Target, an HD domain-containing protein from Actinomycetes: MESIDVIADRIAARAHEGQVDKSGVDYIAHLRRVAQRVQPNTVDARAAALLHDVLEDTSVTPDELTLAGMPPHVVRAVELLTRRRGLSNSDYYAQIRGNALALAVKLADIADNSDPSRLSSLDLPTQQRLREKYSTARQQLSGR

Starting binder, a nanobody: EVQLVESGGGLVQAGGSLRLSCVASGITLGDGRNAWYRQPPGNERDWVATIEGSWTNYADSVKGRFTVSRDNAKNTLYLQMNSLEPEDTATYYCWDKLDDIWGQGTLVTVSS

Predicted complex (target, then binder):
């Protein structure tokens, strides 16, 4: 039987097919870097990292994740990582802060997005907005 | 002040077309990730379409009928909706992922 992080990779690769990041690199590469970075680097954390955007911009549902073999705590973490209309930034970060798996994934996501080599490829106004966004996100996630 | 303002909703007969607009102020949409969502009456919010740079993606229920686009000179996100069906009746919302800002919504009603 396949490990759930292998299953998660397949789901993410199909769901985000053709999507590229701001630098034109396939979006699945970002997800795989987050999965490599997440700490502790458990099978469950890698699966959640690979899937962390799948409920936001694709037709994949939480029930499909469950049917594919994702444990409830992985599905829950992915749900908490997903933005929703009516959920304030502070409430979004608070729900992540209260879930160890979601928190680990979000910190790894921020670390990949704020990599200097990735930011330096963007125009200066965008770099400034992203640096401020990630600084604020780190503060919110620490509870300070 | 940062905000997104949708417009272009209304009543249309099945088979008709509408073009929704989402004007951003206080931020620049640029090549960022923006999306359209909809909430049918009495139902959960549904993802409709996403644009990021030149990449677009659509929910299966709207593929081939809806087109998302962006005009950076006008700082405006668009949703062209063709061949409308009664099932497309919903309040439509635009979203900017970078700043996590949602619009107020615009109601689309498709009559049979």
């Amino acid at each position: 039987m396949e490990s759930i992080d292998v299953i998660a990779d397949r789901i993410a690769a199909r769901a985000h097919e053709g999507q590229v990041d701001k630098s034109g690199v396939d979006y699945i590469a970002h997800l795989r870097r987050v999965a490599q970075r997440v700490q502790p680097n458990t099978v469950d954390a890698r699966a959640a990292a690979l899937l962390h955007d799948v409920l936001e911009d694709t037709s994949v549902t939480p029930d499909e994740l469950t049917l594919a073999g994702m444990p409830p705590h992985v599905v829950r973490a992915v749900e908490l990582l997903t933005r929703r209309r009516g959920l304030s930034n502070s409430d979004y970060y608070a729900q992540i802060r209260g879930n160890a798996l979601a928190l680990a994934v979000k910190l790894a996501d921020i670390a990949d997005n704020s990599d200097p080599s990735r930011l330096s490829s963007l125009d200066l106004p965008t770099q400034q907005r992203l640096r401020e966004k990630y600084s604020t996100a780190r503060q919110q996630l620490s509870g300070r | 002040e940062v905000q997104l303002v949708e417009s272009g909703g209304g009543l249309v007969q099945a088979g008709g077309s509408l073009r929704l607009s989402c004007v951003a102020s206080g931020i620049t949409l640029g090549d960022g990730r923006n999306a359209w969502y909809r909430q049918p009456p009495g139902n959960e919010r549904d993802w409709v379409a996403t644009i990021e740079g030149s990449w677009t993606n659509y929910a299966d229920s709207v593929k081939g009928r809806f087109t998302v686009s962006r005009d950076n000179a006008k700082n405006t996100l668009y949703l062209q909706m063709n061949s409308l069906e009664p099932e497309d009746t919903a309040t439509y919302y635009c979203w900017d992922k970078l700043d996590d800002i949602w619009g107020q919504g615009t109601l689309v009603t498709v009559s049979s």

The site centers on the target's acidic D53, E56 and D57. Around them lie a target loop running from E17 to K22, a basic loop carrying R83, R84 and R85, and a helix bearing R129, L130 and K133.

Structures and outcomes alike are computed, not measured, and reflect how a prediction model rates each interface. Numbering is sequential along each chain and follows no antibody scheme. Replacements are always in the binder, and each mutant is built on and compared with the template, the best design so far.

## Mutant 1: CDR3

What does D99Y/D100E do to the starting binder?

Predicted affinity increases, and this mutant becomes the template. Binder position 99 trades its salt bridge with target R129 for tyrosine packing against the same arginine. The longer E100 keeps the packing and salt bridge with target R83 and adds a hydrogen bond to target Y93. Extra reach and aromatic surface may both help.

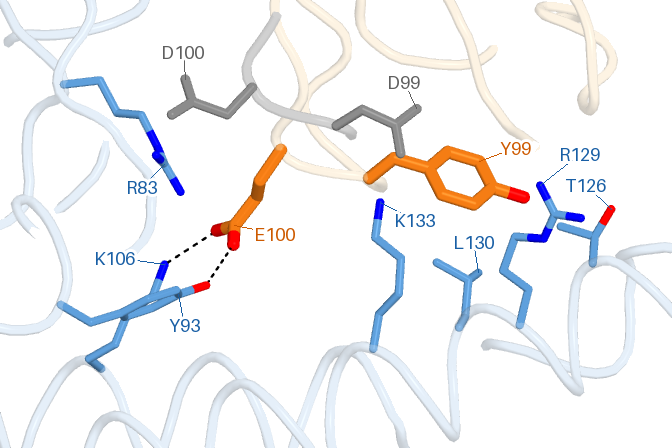
D99Y/D100E is shown with old side chains in gray, new ones in orange and target residues, including R83, Y93 and R129, in blue. Each close-up shows one of several predicted models, with close polar atoms joined by dashes; only those that persist from model to model count as bonds in the text.

## Mutant 2: CDR2 and CDR3

How do the amides of E52Q/Y99N fare?

The mutant is expected to be a weaker binder, so the template stays. Binder Q52 preserves the hydrogen bond to target Q19 and adds one to the backbone of target V20. N99, however, has no lasting contact where tyrosine lay against target R129, a loss that may outweigh the new bond.

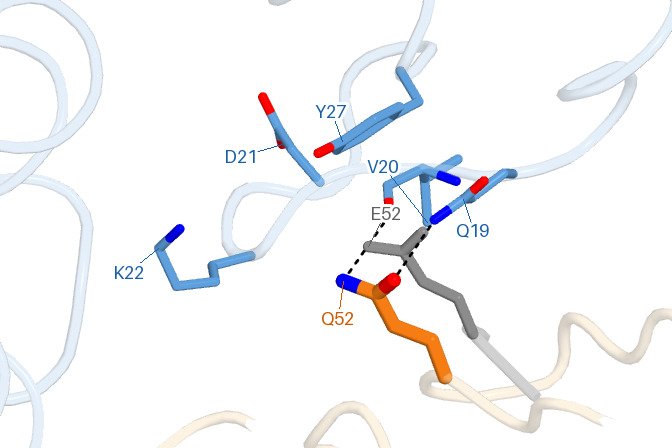
E52Q is shown with target Q19, V20 and K22.

## Mutant 3: CDR1 and CDR2

What follows from I27Q/T50N?

Predicted affinity decreases sharply, and neither replacement is kept. Binder T50 hydrogen-bonds to target D57, whereas N50 only grazes target D57 and Q19. Position 27 goes from no stable contact to brushing target R129. The binder also shifts, and its R33 loses a salt bridge with target D53. Threonine may help seat the binder on the acidic patch.

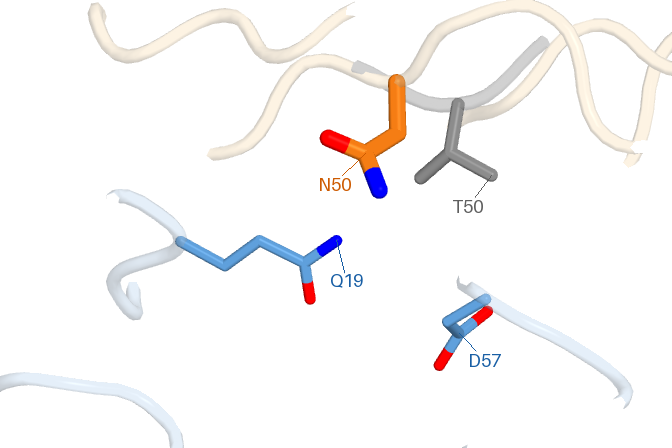
T50N appears with target Q19 and D57.

## Mutant 4: CDR1 and CDR2

How does the template respond to G26A/W55I?

The pair is computed to be strongly unfavorable and is dropped. In the template, binder W55 covers target G18 and Q19 and hydrogen-bonds to the backbone of target E17, while G26 makes no regular contact. Isoleucine has neither a broad ring nor a side-chain donor, which may matter, but the mutant cannot be placed reliably enough to tell.

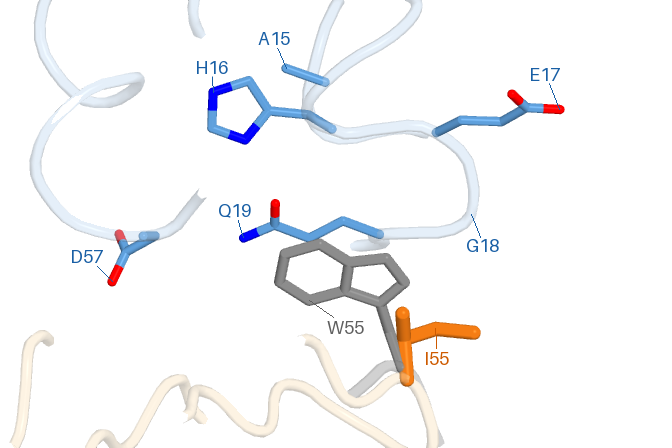
W55I is laid onto the template's pose beside target E17, G18 and Q19.

## Mutant 5: CDR3

What happens when W95V/L98M exchanges hydrophobic side chains?

A much weaker binder is expected, and the template stands. Binder W95 rests against target R83, a contact the small valine does not maintain. M98 packs against target L130 as leucine does and adds a backbone hydrogen bond to target K133. Binder D31 also comes close to target D123, so both lost packing and repulsion between acids could contribute.

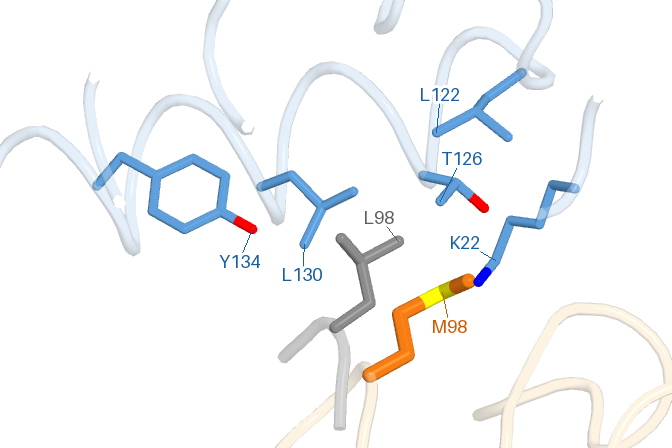
L98M is shown among target L122, T126, L130 and Y134.

## Mutant 6: CDR2 and CDR3

What is the effect of E52I/Y99D?

Predicted affinity falls steeply, so the mutant is set aside. It removes the binder glutamate that hydrogen-bonds to target Q19 and the tyrosine that lies against target R129. No trustworthy bound arrangement emerges, so there are no new contacts to explain the size of the loss.

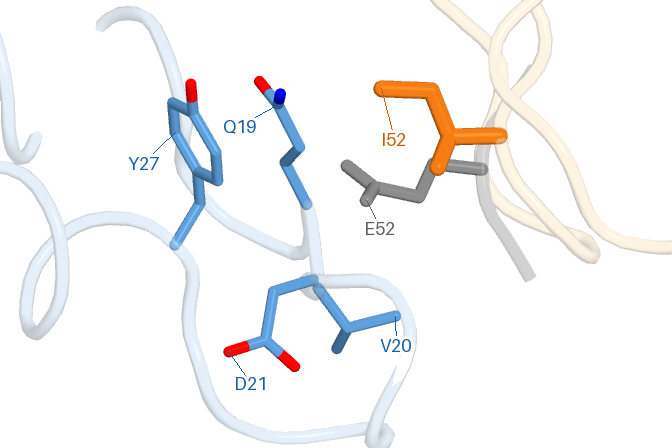
E52I appears with target Q19, V20, D21 and Y27.

## Mutant 7: CDR3

How does K97Y/E100W, which swaps charges for rings, compare?

It is computed to be highly unfavorable, and the template is unchanged. Binder K97 forms a salt bridge with target E56, as binder E100 does with target R83. Neutral rings can supply neither. Lost charge pairing is a plausible cause, although the mutant's position on the target is uncertain.

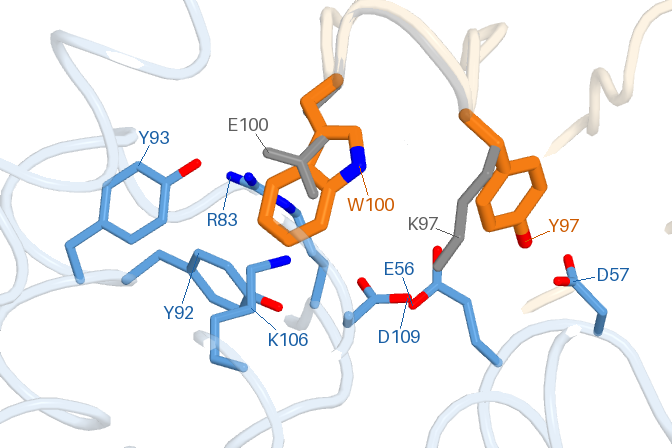
K97Y/E100W is overlaid on the template's pose with target E56, D57 and R83.

## Mutant 8: CDR2 and CDR3

What comes of E52V/W55Y/W95R?

Predicted affinity increases greatly, and all three replacements enter the template. The binder settles into a shifted pose. Its V52 packs against target V20 and K22, replacing the hydrogen bond to target Q19. Its Y55 also meets target V20, where tryptophan lay along target E17 to Q19. At position 95, packing against target R83 gives way to packing and a salt bridge with target E56, though the new arginine sits near the like charge of R83.

Elsewhere, binder K97 gains a salt bridge with target D57 and binder E100 with target K133, while binder R33 loses its links to target Y27 and D53. Nonpolar contact at V20 and better charge matching probably contribute, but no single replacement can take the credit.

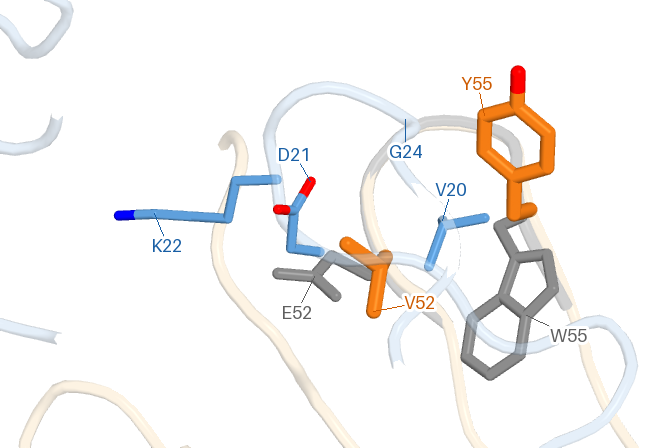
E52V/W55Y is shown near target V20 and K22, with the old binder laid onto the new pose.

## Mutant 9: CDR1 and CDR2

What do the tyrosines of R33Y/V52Y bring?

The mutant is expected to bind more weakly and is not retained. Binder R33 hydrogen-bonds to target Q19 and the backbone of target V20, and binder V52 packs against target V20 and K22. Both tyrosines pack only against K22, which seems a poor exchange for the wider hold on this loop.

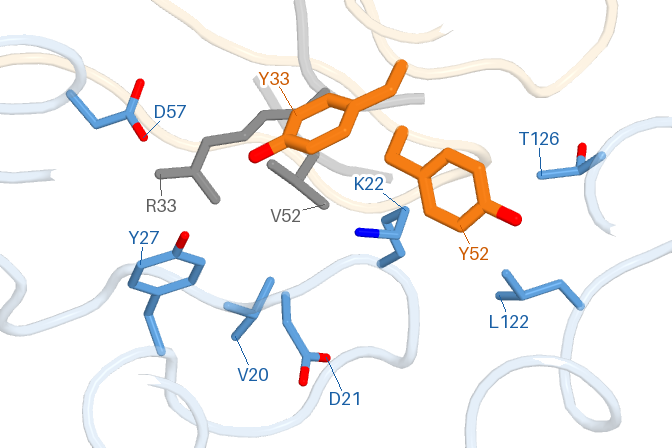
R33Y/V52Y is drawn with target V20, K22 and Y27.

## Mutant 10: CDR2 and CDR3

Where does N57H/E100W lead?

Predicted affinity decreases markedly, leaving the template in place. Binder H57 keeps the asparagine's contacts with target G18 and Q19 and adds a hydrogen bond to the backbone of target V20. W100 still leans on target R83 but gives up the salt bridges to target R83 and K133, the likelier source of the loss.

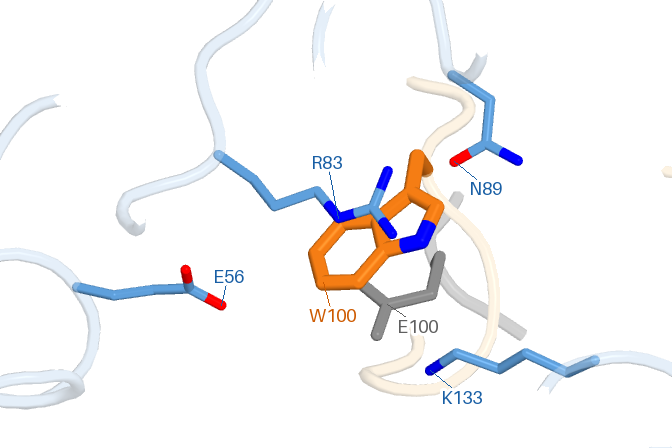
E100W is shown with target E56, R83, N89 and K133.

## Mutant 11: CDR2

How does N57L/A59T affect binding?

The change is computed to be very unfavorable and is discarded. Binder L57 lies against target G18 and Q19, but its side chain cannot make the asparagine's hydrogen bond to the G18 backbone. Binder position 59 only skims target S59 either way. This suggests that the exposed loop backbone prefers a polar partner.

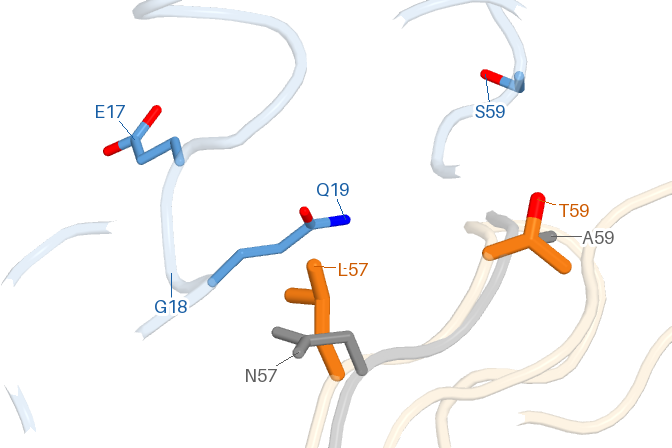
N57L/A59T appears beside target G18, Q19 and S59.

## Mutant 12: CDR1 and CDR3

What results from G32F/Y99D?

Predicted affinity is essentially unchanged, and the template is kept. Binder F32 packs against target K22 and T126, where glycine hardly reaches K22. D99 replaces packing against target R129 with a salt bridge, and binder E100 stops packing against target K133. Gains and losses may cancel, or each may be small.

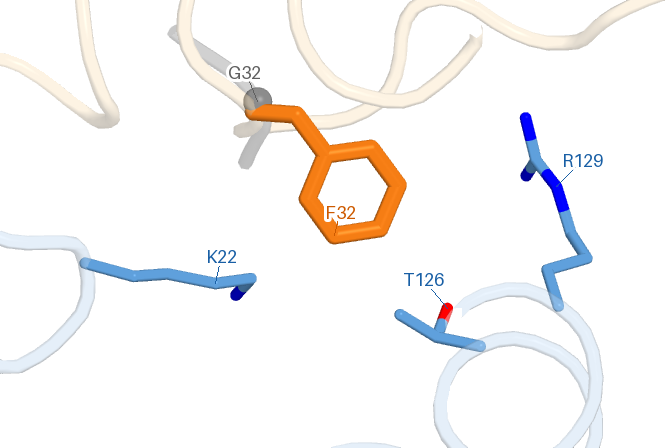
G32F is drawn with target K22, T126 and R129.

## Mutant 13: CDR3

What happens when R95W/E100D restores two starting residues?

A far weaker binder is expected, so neither returns. In the template, binder R95 pairs with target E56, and binder E100 with target R83 and K133. Tryptophan removes a charge and aspartate shortens the reach of another. That may suit the shifted pose poorly, but the mutant has no dependable placement to confirm it.

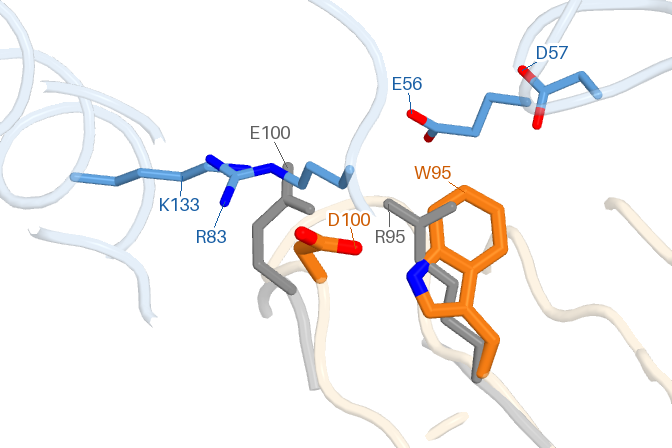
R95W/E100D is laid onto the template's pose with target E56, D57, R83 and K133.

## Mutant 14: CDR2 and CDR3

How does A59H/K97R/E100A turn out?

Predicted affinity drops substantially, and the template holds. Binder H59 packs against target S59, which alanine only grazes. R97 keeps the lysine's salt bridges to target E56 and D57 and extends them to target D53. A100, however, scarcely reaches target R83 and K133. Leaving those basic residues without their glutamate partner may cost more than the additions return.

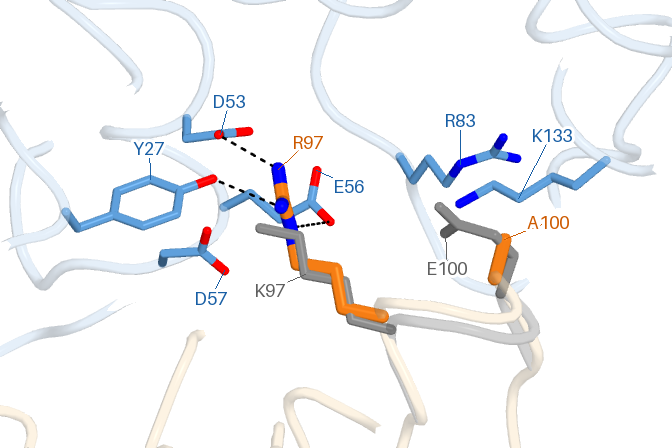
K97R/E100A is shown with target D53, E56, D57, R83 and K133.

## Mutant 15: CDR1 and CDR3

What does G32Q/E100W do?

It is computed to be strongly unfavorable and goes no further. Binder G32 has only marginal contact with target K22, while binder E100 bridges target R83 and K133. The mutant's contacts cannot be assigned with confidence. The result fits a need for the acid at 100, although the glutamine may share the blame.

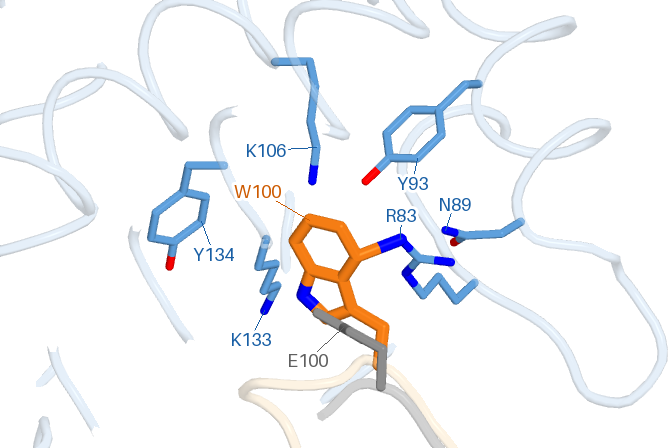
E100W appears among target R83, Y93, K106 and K133.

## Mutant 16: CDR2 and CDR3

How does V52W/K97N compare with the template?

It is expected to be a much weaker binder and is not carried forward. Asparagine lacks the charge with which binder K97 engages target E56 and D57, and tryptophan may be too bulky where binder V52 meets target V20 and K22. Without a reliable bound structure, both explanations remain tentative.

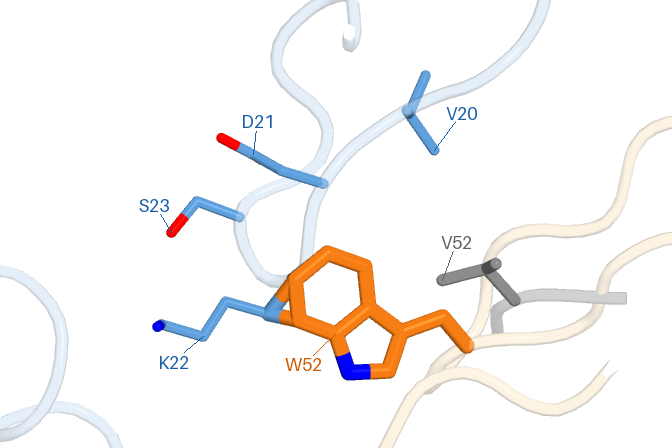
V52W is shown beside target V20, D21, K22 and S23.

## Mutant 17: CDR1 and CDR2

What is the outcome of D31Y/T56I?

Predicted affinity increases, and the mutant becomes the template. Binder D31 only brushes target K22, whereas Y31 packs against target D123. A neutral ring plausibly suits that acidic neighbor better than another carboxylate. Binder position 56 has no persistent target contact before or after, so contacts do not reveal any part it plays.

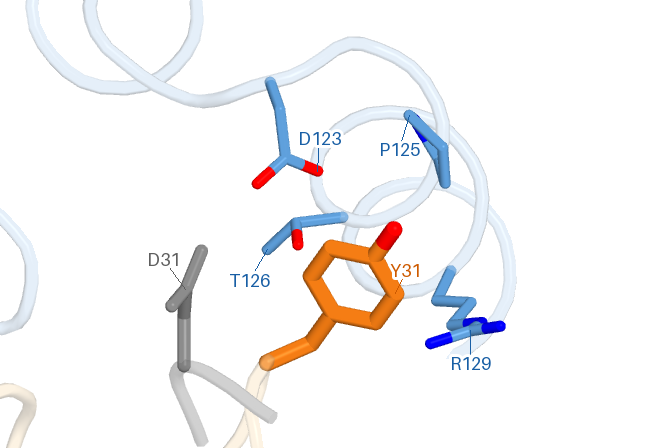
D31Y is shown near target D123, P125 and T126, with the old binder laid onto the new pose.

## The resulting design

The best design overall carries D31Y/E52V/W55Y/T56I/W95R/D99Y/D100E. Its interface is modelled with confidence, and it is expected to be a much stronger binder than the starting nanobody.

Its sequence: EVQLVESGGGLVQAGGSLRLSCVASGITLGYGRNAWYRQPPGNERDWVATIVGSYINYADSVKGRFTVSRDNAKNTLYLQMNSLEPEDTATYYCRDKLYEIWGQGTLVTVSS

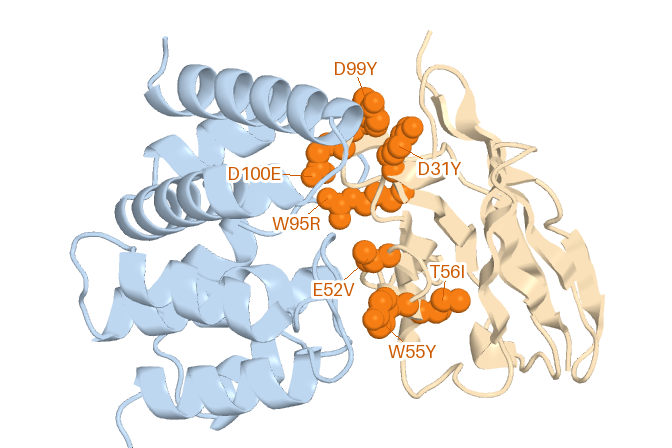
The whole final complex shows the target in pale blue and the binder in pale orange, with side chains that differ from the start as orange spheres.

## What this target wants

The predictions favor a CDR3 that matches the site's charges: basic R95 and K97 facing the target's E56 and D57, and a glutamate at 100 spanning target R83 and K133. Binder L98 and Y99 add packing along the target helix at T126, R129 and L130, though aspartate at 99 is tolerated alongside F32.

Against the target's G18 to V20, they favor a compact valine at binder position 52, a tyrosine at 55 and a hydrogen-bonding side chain such as asparagine at 57. Binder Y31 extends the interface to target D123. The unchanged framework also takes part, with binder Y37 and W47 on target E56 to T58, and binder Y93, W102 and G103 on the target's R84 and R85 loop.

The predictions argue against neutralizing binder positions 97 or 100, putting large rings at 52, or giving up the hydrogen bonding of T50 or N57. Added contacts do not reliably make up for a lost charge pair. Because every mutant combines replacements, these preferences for individual positions are inferences.